Researcher: The surface this nanobody covers on a BolA-like protein from Leptospira is mostly helical, with hydrophobic side chains among charged ones.

The target is: MQDIFIEMEKLLRNGLSPSELRIEDFSEQHAGHSGNPTGKTSGTHIRIFITSPEFRGKSLLEQHRSVYRIMDPFLKEWGVHALELKTSTP

The starting binder is: QVQLQESGGGLVQAGGSLRLSCAASGSIFRILYEGWYRQAPGKQRELVAAILNGESEVYANSVKGRFTISRDNAANTVYLQMNSLKPEDTAVYYCNVAGKLPGGGTANYWGQGTQVTVSS

In silico complex, binder last:
Amino acid sequence: MQDIFIEMEKLLRNGLSPSELRIEDFSEQHAGHSGNPTGKTSGTHIRIFITSPEFRGKSLLEQHRSVYRIMDPFLKEWGVHALELKTSTP
Amino acid sequence: QVQLQESGGGLVQAGGSLRLSCAASGSIFRILYEGWYRQAPGKQRELVAAILNGESEVYANSVKGRFTISRDNAANTVYLQMNSLKPEDTAVYYCNVAGKLPGGGTANYWGQGTQVTVSS
């Protein structure tokens, strides 16, 4: 699997025109913990911080749904099990 | 207004090949992703293959190595070449394009679907 973070970033930049975007892989933070006893450590738990003018006038729920509309079709094939979103307006 | 028209479906024996086409009428300001989904009776619609940002390809694991997605920019058409077909590939295949709107936001466009039936 080539670097899925590059593909995520391209889709989000093209779809939401963010002024700030950061994608973190925090899968290791969940390895061996009660919520992830299998110890899988890469690409499964992703946190996205995204600031976009397209979130103006939208509730937090709708801001999150805007991100999911772009990302959701590909999460399974990318091996992403958990996606945490932190959305904000500029 | 964008409309998508699928063609190329039909009945084929297992091991055979089909090529699906999806022609778009109208212009999409910026394509984010485009591709093919399928839905078998009683099942949820699932991704088959997509082209992301006009550059990268994603395939469902069940079709990797057998299916190839491609785009002809001059014809404004997306193709799905399906080789080594199996009865499990039997489904209605839908074309999908997600595009950026000029004034902000995104839109998804869907075709009407084309039936693919693979007999054993």

Modeller: Both the complex structures and the effects on binding are computed, not measured. Numbering runs sequentially along each chain, not by an antibody scheme.

Researcher: Binder V58 in CDR2 rests against target E77, and T106 in CDR3 grazes target G15. How do V58I and T106D alter recognition?

Modeller: Predicted recognition worsens sharply. No reliable complex emerges, so contacts cannot explain why. The starting design remains the current lead.

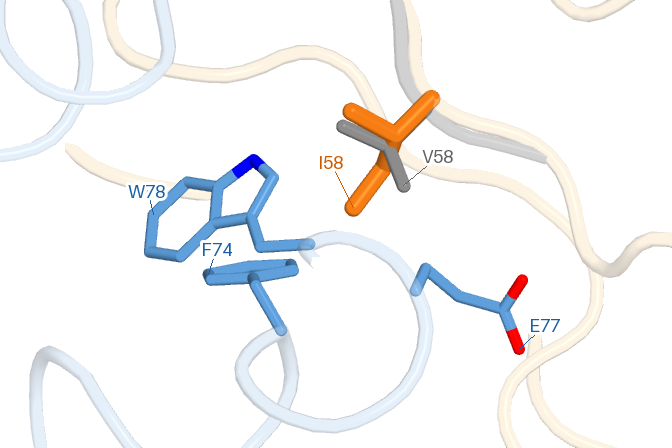
V58I is overlaid on the earlier pose near target F74, E77 and W78, with the old side chain gray, the new orange and the target blue. Here and below, any dashes link polar atoms that lie close in one sampled model; only those that persist from model to model count as bonds in the text.

Researcher: Binder Y33 in CDR1 touches target F74 and hydrogen-bonds to R69's backbone. K100 in CDR3 bonds to target G15's backbone and salt-bridges E54. Is Y33W with K100H a stronger binder?

Modeller: No, it is predicted to be far weaker, with no dependable placement. Tryptophan may be too bulky, or histidine too short and weakly charged for E54.

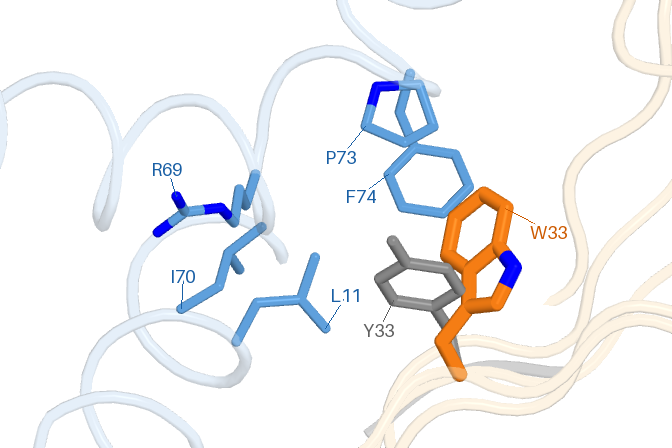
Y33W is overlaid on the earlier pose near target R69 and F74.

Researcher: In CDR3, A98 has no steady partner and T106 grazes target G15. Do A98L and T106D enhance affinity?

Modeller: Yes, predicted affinity is enhanced, and this candidate becomes the current lead. L98 lies against target R69 and I70, while D106 salt-bridges R69. Both nonpolar burial and charge pairing plausibly help, though neither swap is isolated.

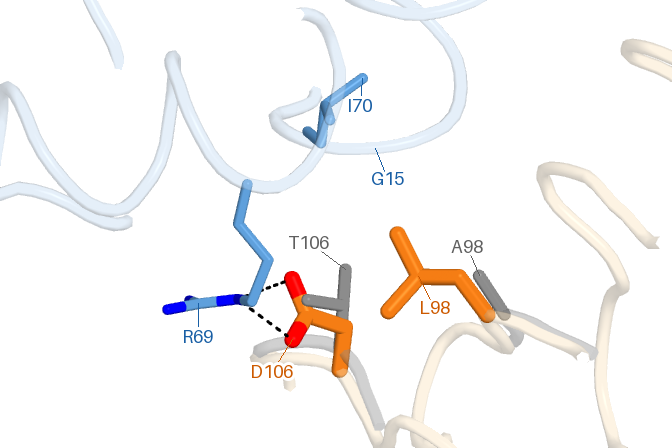
A98L and T106D appear with target G15, R69 and I70.

Researcher: Binder Y33 now contacts target R69, I70, P73 and F74, and S56 in CDR2 hydrogen-bonds to target E7. What affinity change is expected from Y33S with S56T?

Modeller: A large decrease. T56 keeps the E7 bond, but S33 reaches only F74, and binder L98 loses R69 and I70. Removing the ring probably hollows out the interface.

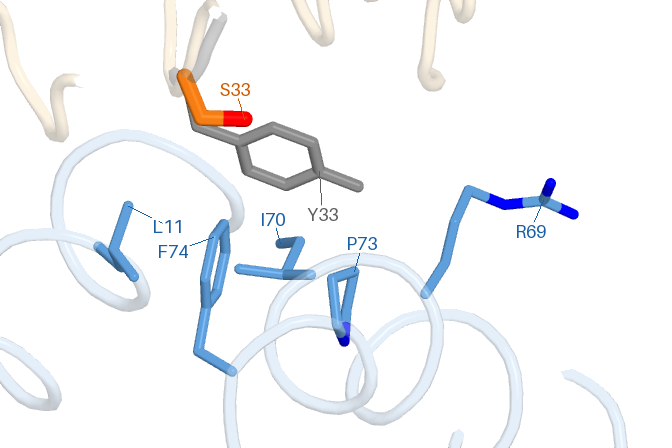
Y33S appears with target I70, P73 and F74.

Researcher: E55 in CDR2 salt-bridges target K10, and binder L98 covers R69 and I70. Does E55K with L98T tend to improve or spoil binding?

Modeller: It is predicted to spoil it badly, leaving the complex uncertain. Lysine may repel K10, and threonine offers less nonpolar surface.

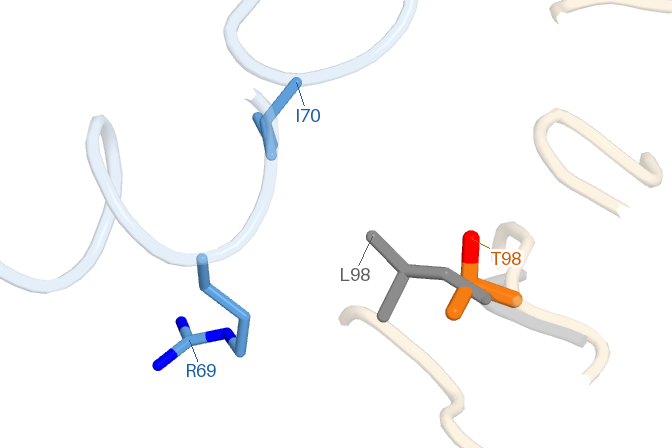
L98T is overlaid on the earlier pose near target R69 and I70.

Researcher: How do Y33G and K100F alter recognition, replacing the ring against target F74 and the lysine paired with target E54?

Modeller: Modelled recognition is much worse, with no trustworthy arrangement. Glycine presumably leaves a cavity, and phenylalanine cannot form a salt bridge.

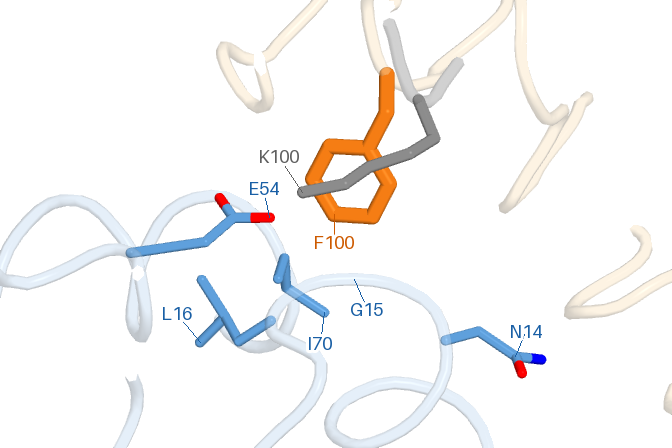
K100F is overlaid on the earlier pose near target G15 and E54.

Researcher: R30 in CDR1 hydrogen-bonds to target N14's backbone, and G104 in CDR3 brushes target E54. Is R30K with G104L stronger than the current lead?

Modeller: No, far weaker in the prediction. K30 keeps the N14 bond, but L104 finds no steady partner, and binder G105 loses its backbone bond to E54. The loop may need glycine's flexibility.

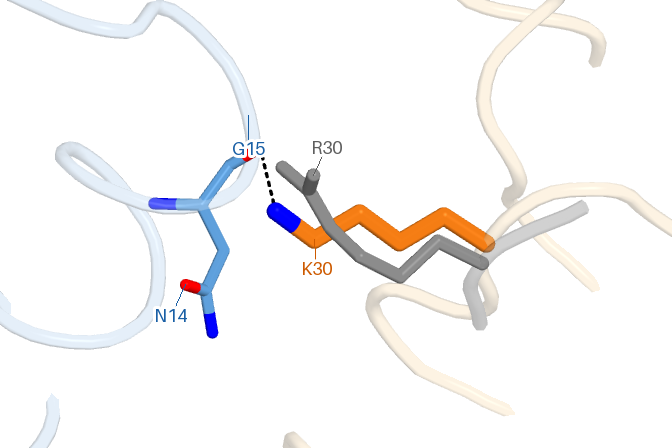
R30K appears with target N14 and G15.

Researcher: Binder S56 bonds to target E7, and binder K100 to G15 and E54. Do S56T and K100R enhance affinity?

Modeller: No, computed affinity is greatly diminished. Both swaps are conservative, and there is no reliable structure to explain the loss.

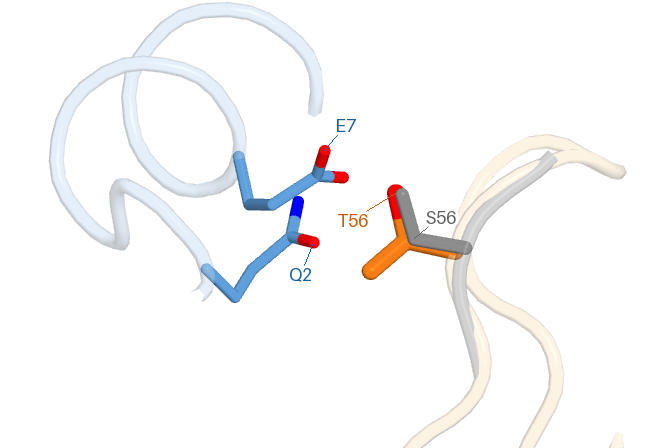
S56T is overlaid on the earlier pose near target Q2 and E7.

Researcher: Binder Y33 and L98 both contact target R69 and I70. What is expected of affinity with Y33R and L98A?

Modeller: A steep predicted decrease, with no settled binding mode. Arginine may be unwelcome beside R69, and alanine probably gives up leucine's packing.

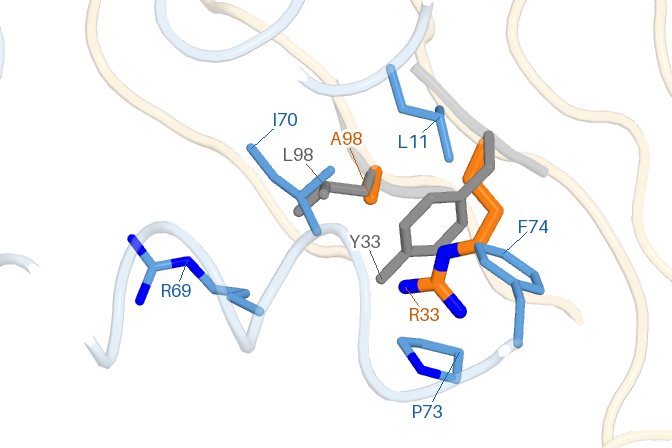
Y33R and L98A are overlaid on the earlier pose near target R69, I70 and F74.

Researcher: Binder Y33 bonds to target R69 and lies over I70, P73 and F74, while binder V58 touches E77. Does Y33H with V58I improve or spoil binding?

Modeller: It improves predicted binding, and both swaps join the current lead. H33 hydrogen-bonds to I70's backbone and still touches I70 and F74. I58 reaches F74, E77 and W78, and binder framework Y37 meets P73. A compact ring and a larger aliphatic side chain may fit this patch more closely. V58I also belongs to an earlier losing pair, so context matters.

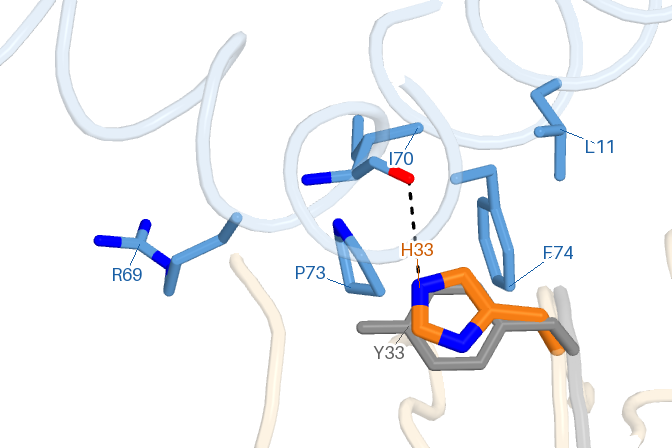
Y33H appears with target I70, P73 and F74.

Researcher: Y59 in CDR2 skims target E77, and binder L98 rests on I70. How do Y59F and L98N alter recognition?

Modeller: Predicted recognition worsens. F59 still skims E77, but N98 only brushes R69, and binder H33 loses I70. A polar amide probably suits this hydrophobic spot poorly.

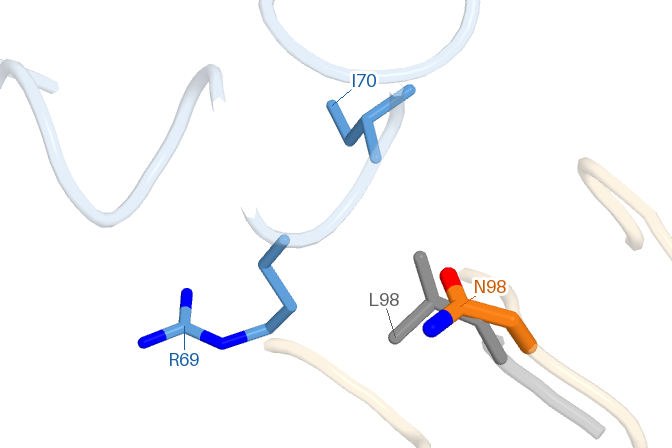
L98N appears with target R69 and I70.

Researcher: L32 in CDR1 touches target N14 and G15, while binder Y59 hardly reaches E77. Is L32I with Y59F a stronger binder?

Modeller: Yes, it is predicted to be stronger and becomes the current lead. I32 sits against G15 and I70, while binder R30 and the I31 backbone gain hydrogen bonds to N14. F59 remains marginal, so isoleucine's branching may be seating CDR1 better, though the swaps are not separated.

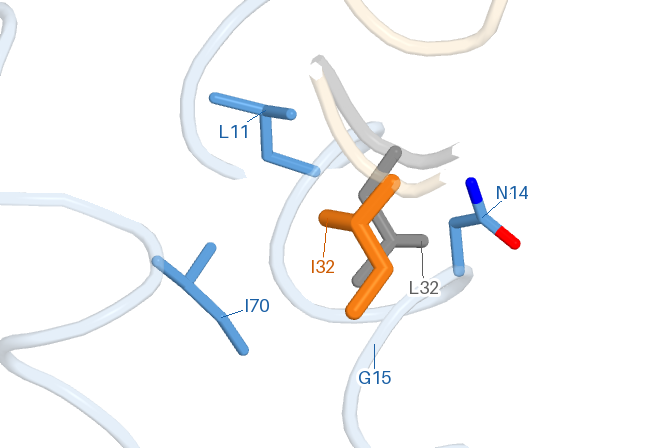
L32I appears with target N14, G15 and I70.

Researcher: Binder R30 bonds to target N14, and L52 in CDR2 covers target L11 and F74. Do R30Y and L52P enhance affinity?

Modeller: No, modelled affinity falls heavily, and the binder's position is unclear. Tyrosine may forfeit the N14 bonds, and proline may distort CDR2.

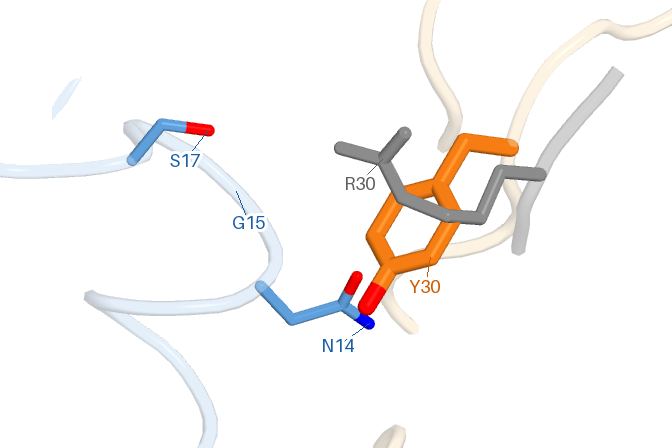
R30Y is overlaid on the earlier pose near target N14, G15 and S17.

Researcher: Binder H33 and L52 both touch target L11 and F74, and H33 now bonds to the R69 and I70 backbones. What affinity change is expected from H33M with L52Y?

Modeller: A large decrease, without a credible complex. Methionine cannot donate those hydrogen bonds, and tyrosine may crowd the patch.

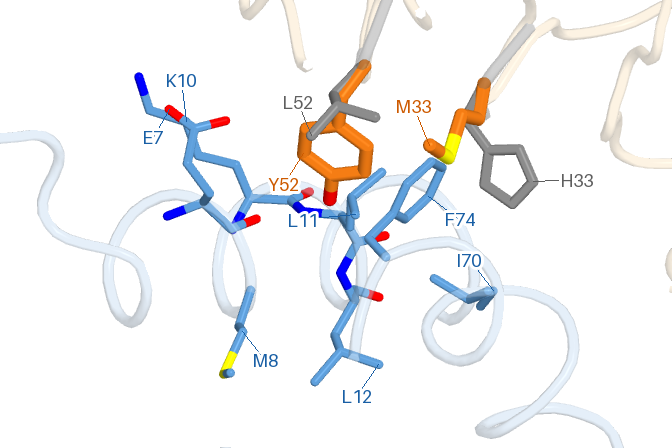
H33M and L52Y are overlaid on the earlier pose near target L11, I70 and F74.

Researcher: Does H33W with K100Y improve or spoil binding, replacing the histidine bonded to target R69 and I70 and the lysine paired with E54?

Modeller: It severely spoils predicted binding, and no placement is convincing. As with the earlier tryptophan candidate, excess bulk or lost charge could be responsible.

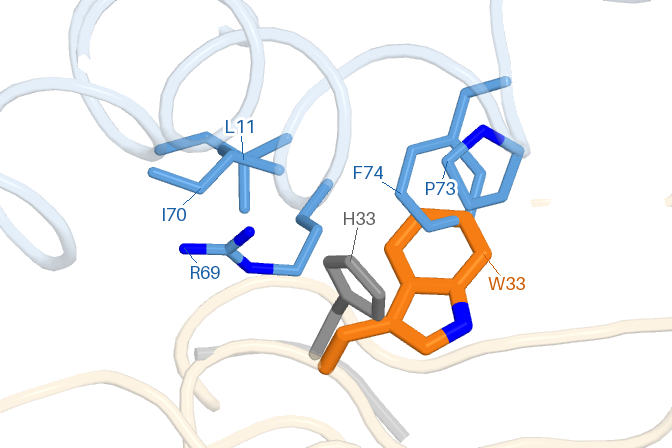
H33W is overlaid on the earlier pose near target R69, I70 and F74.

Researcher: Binder H33 holds those same backbone bonds, while N53 in CDR2 touches target K10 and L11 and bonds to N14. How do H33V and N53I alter recognition?

Modeller: Computed recognition worsens greatly. V33 touches only L11 and F74, and I53 leans on N14 without bonding. Nonpolar contact apparently cannot replace the hydrogen bonds.

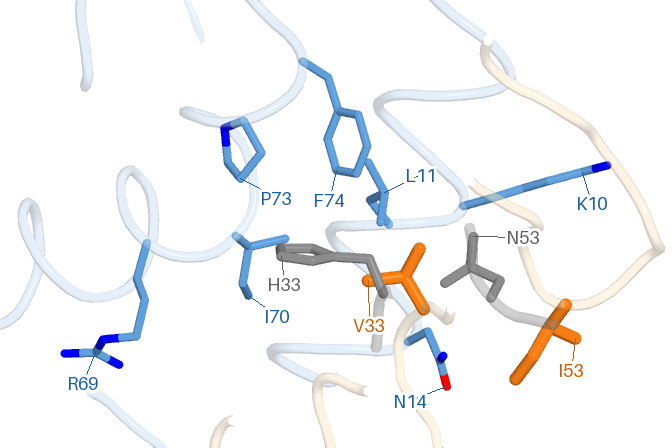
H33V and N53I appear with target L11, N14, I70 and F74.

Researcher: Which design is best overall?

Modeller: The one carrying L32I, Y33H, V58I, Y59F, A98L and T106D. It has a confidently modelled interface and is predicted to bind far better than the start.

Its sequence is: QVQLQESGGGLVQAGGSLRLSCAASGSIFRIIHEGWYRQAPGKQRELVAAILNGESEIFANSVKGRFTISRDNAANTVYLQMNSLKPEDTAVYYCNVLGKLPGGGDANYWGQGTQVTVSS

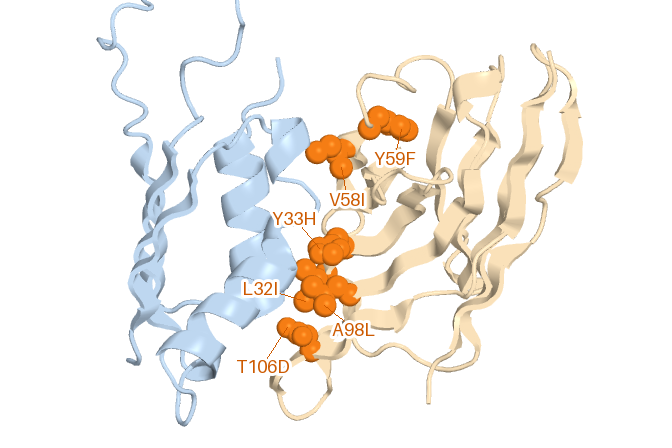
The final complex shows the target in pale blue and the binder in pale orange, with changed side chains as orange spheres.

Researcher: What does this target want from a binder?

Modeller: The predictions favor aliphatic side chains at binder 32, 52, 58 and 98 over target L11, I70, F74 and W78, with a compact hydrogen-bonding ring, histidine, at 33. Around that core, they favor hydrogen bonds from binder R30 and N53 to target N14 and from S56 to E7, plus salt bridges from binder E55, K100 and D106 to target K10, E54 and R69, respectively.

They disfavor tiny, oversized or ringless residues at 33, small or polar ones at 98, proline or tyrosine at 52, charge reversal at 55, and replacing K100 or G104. Because the swaps come in pairs, each single-position preference remains an inference.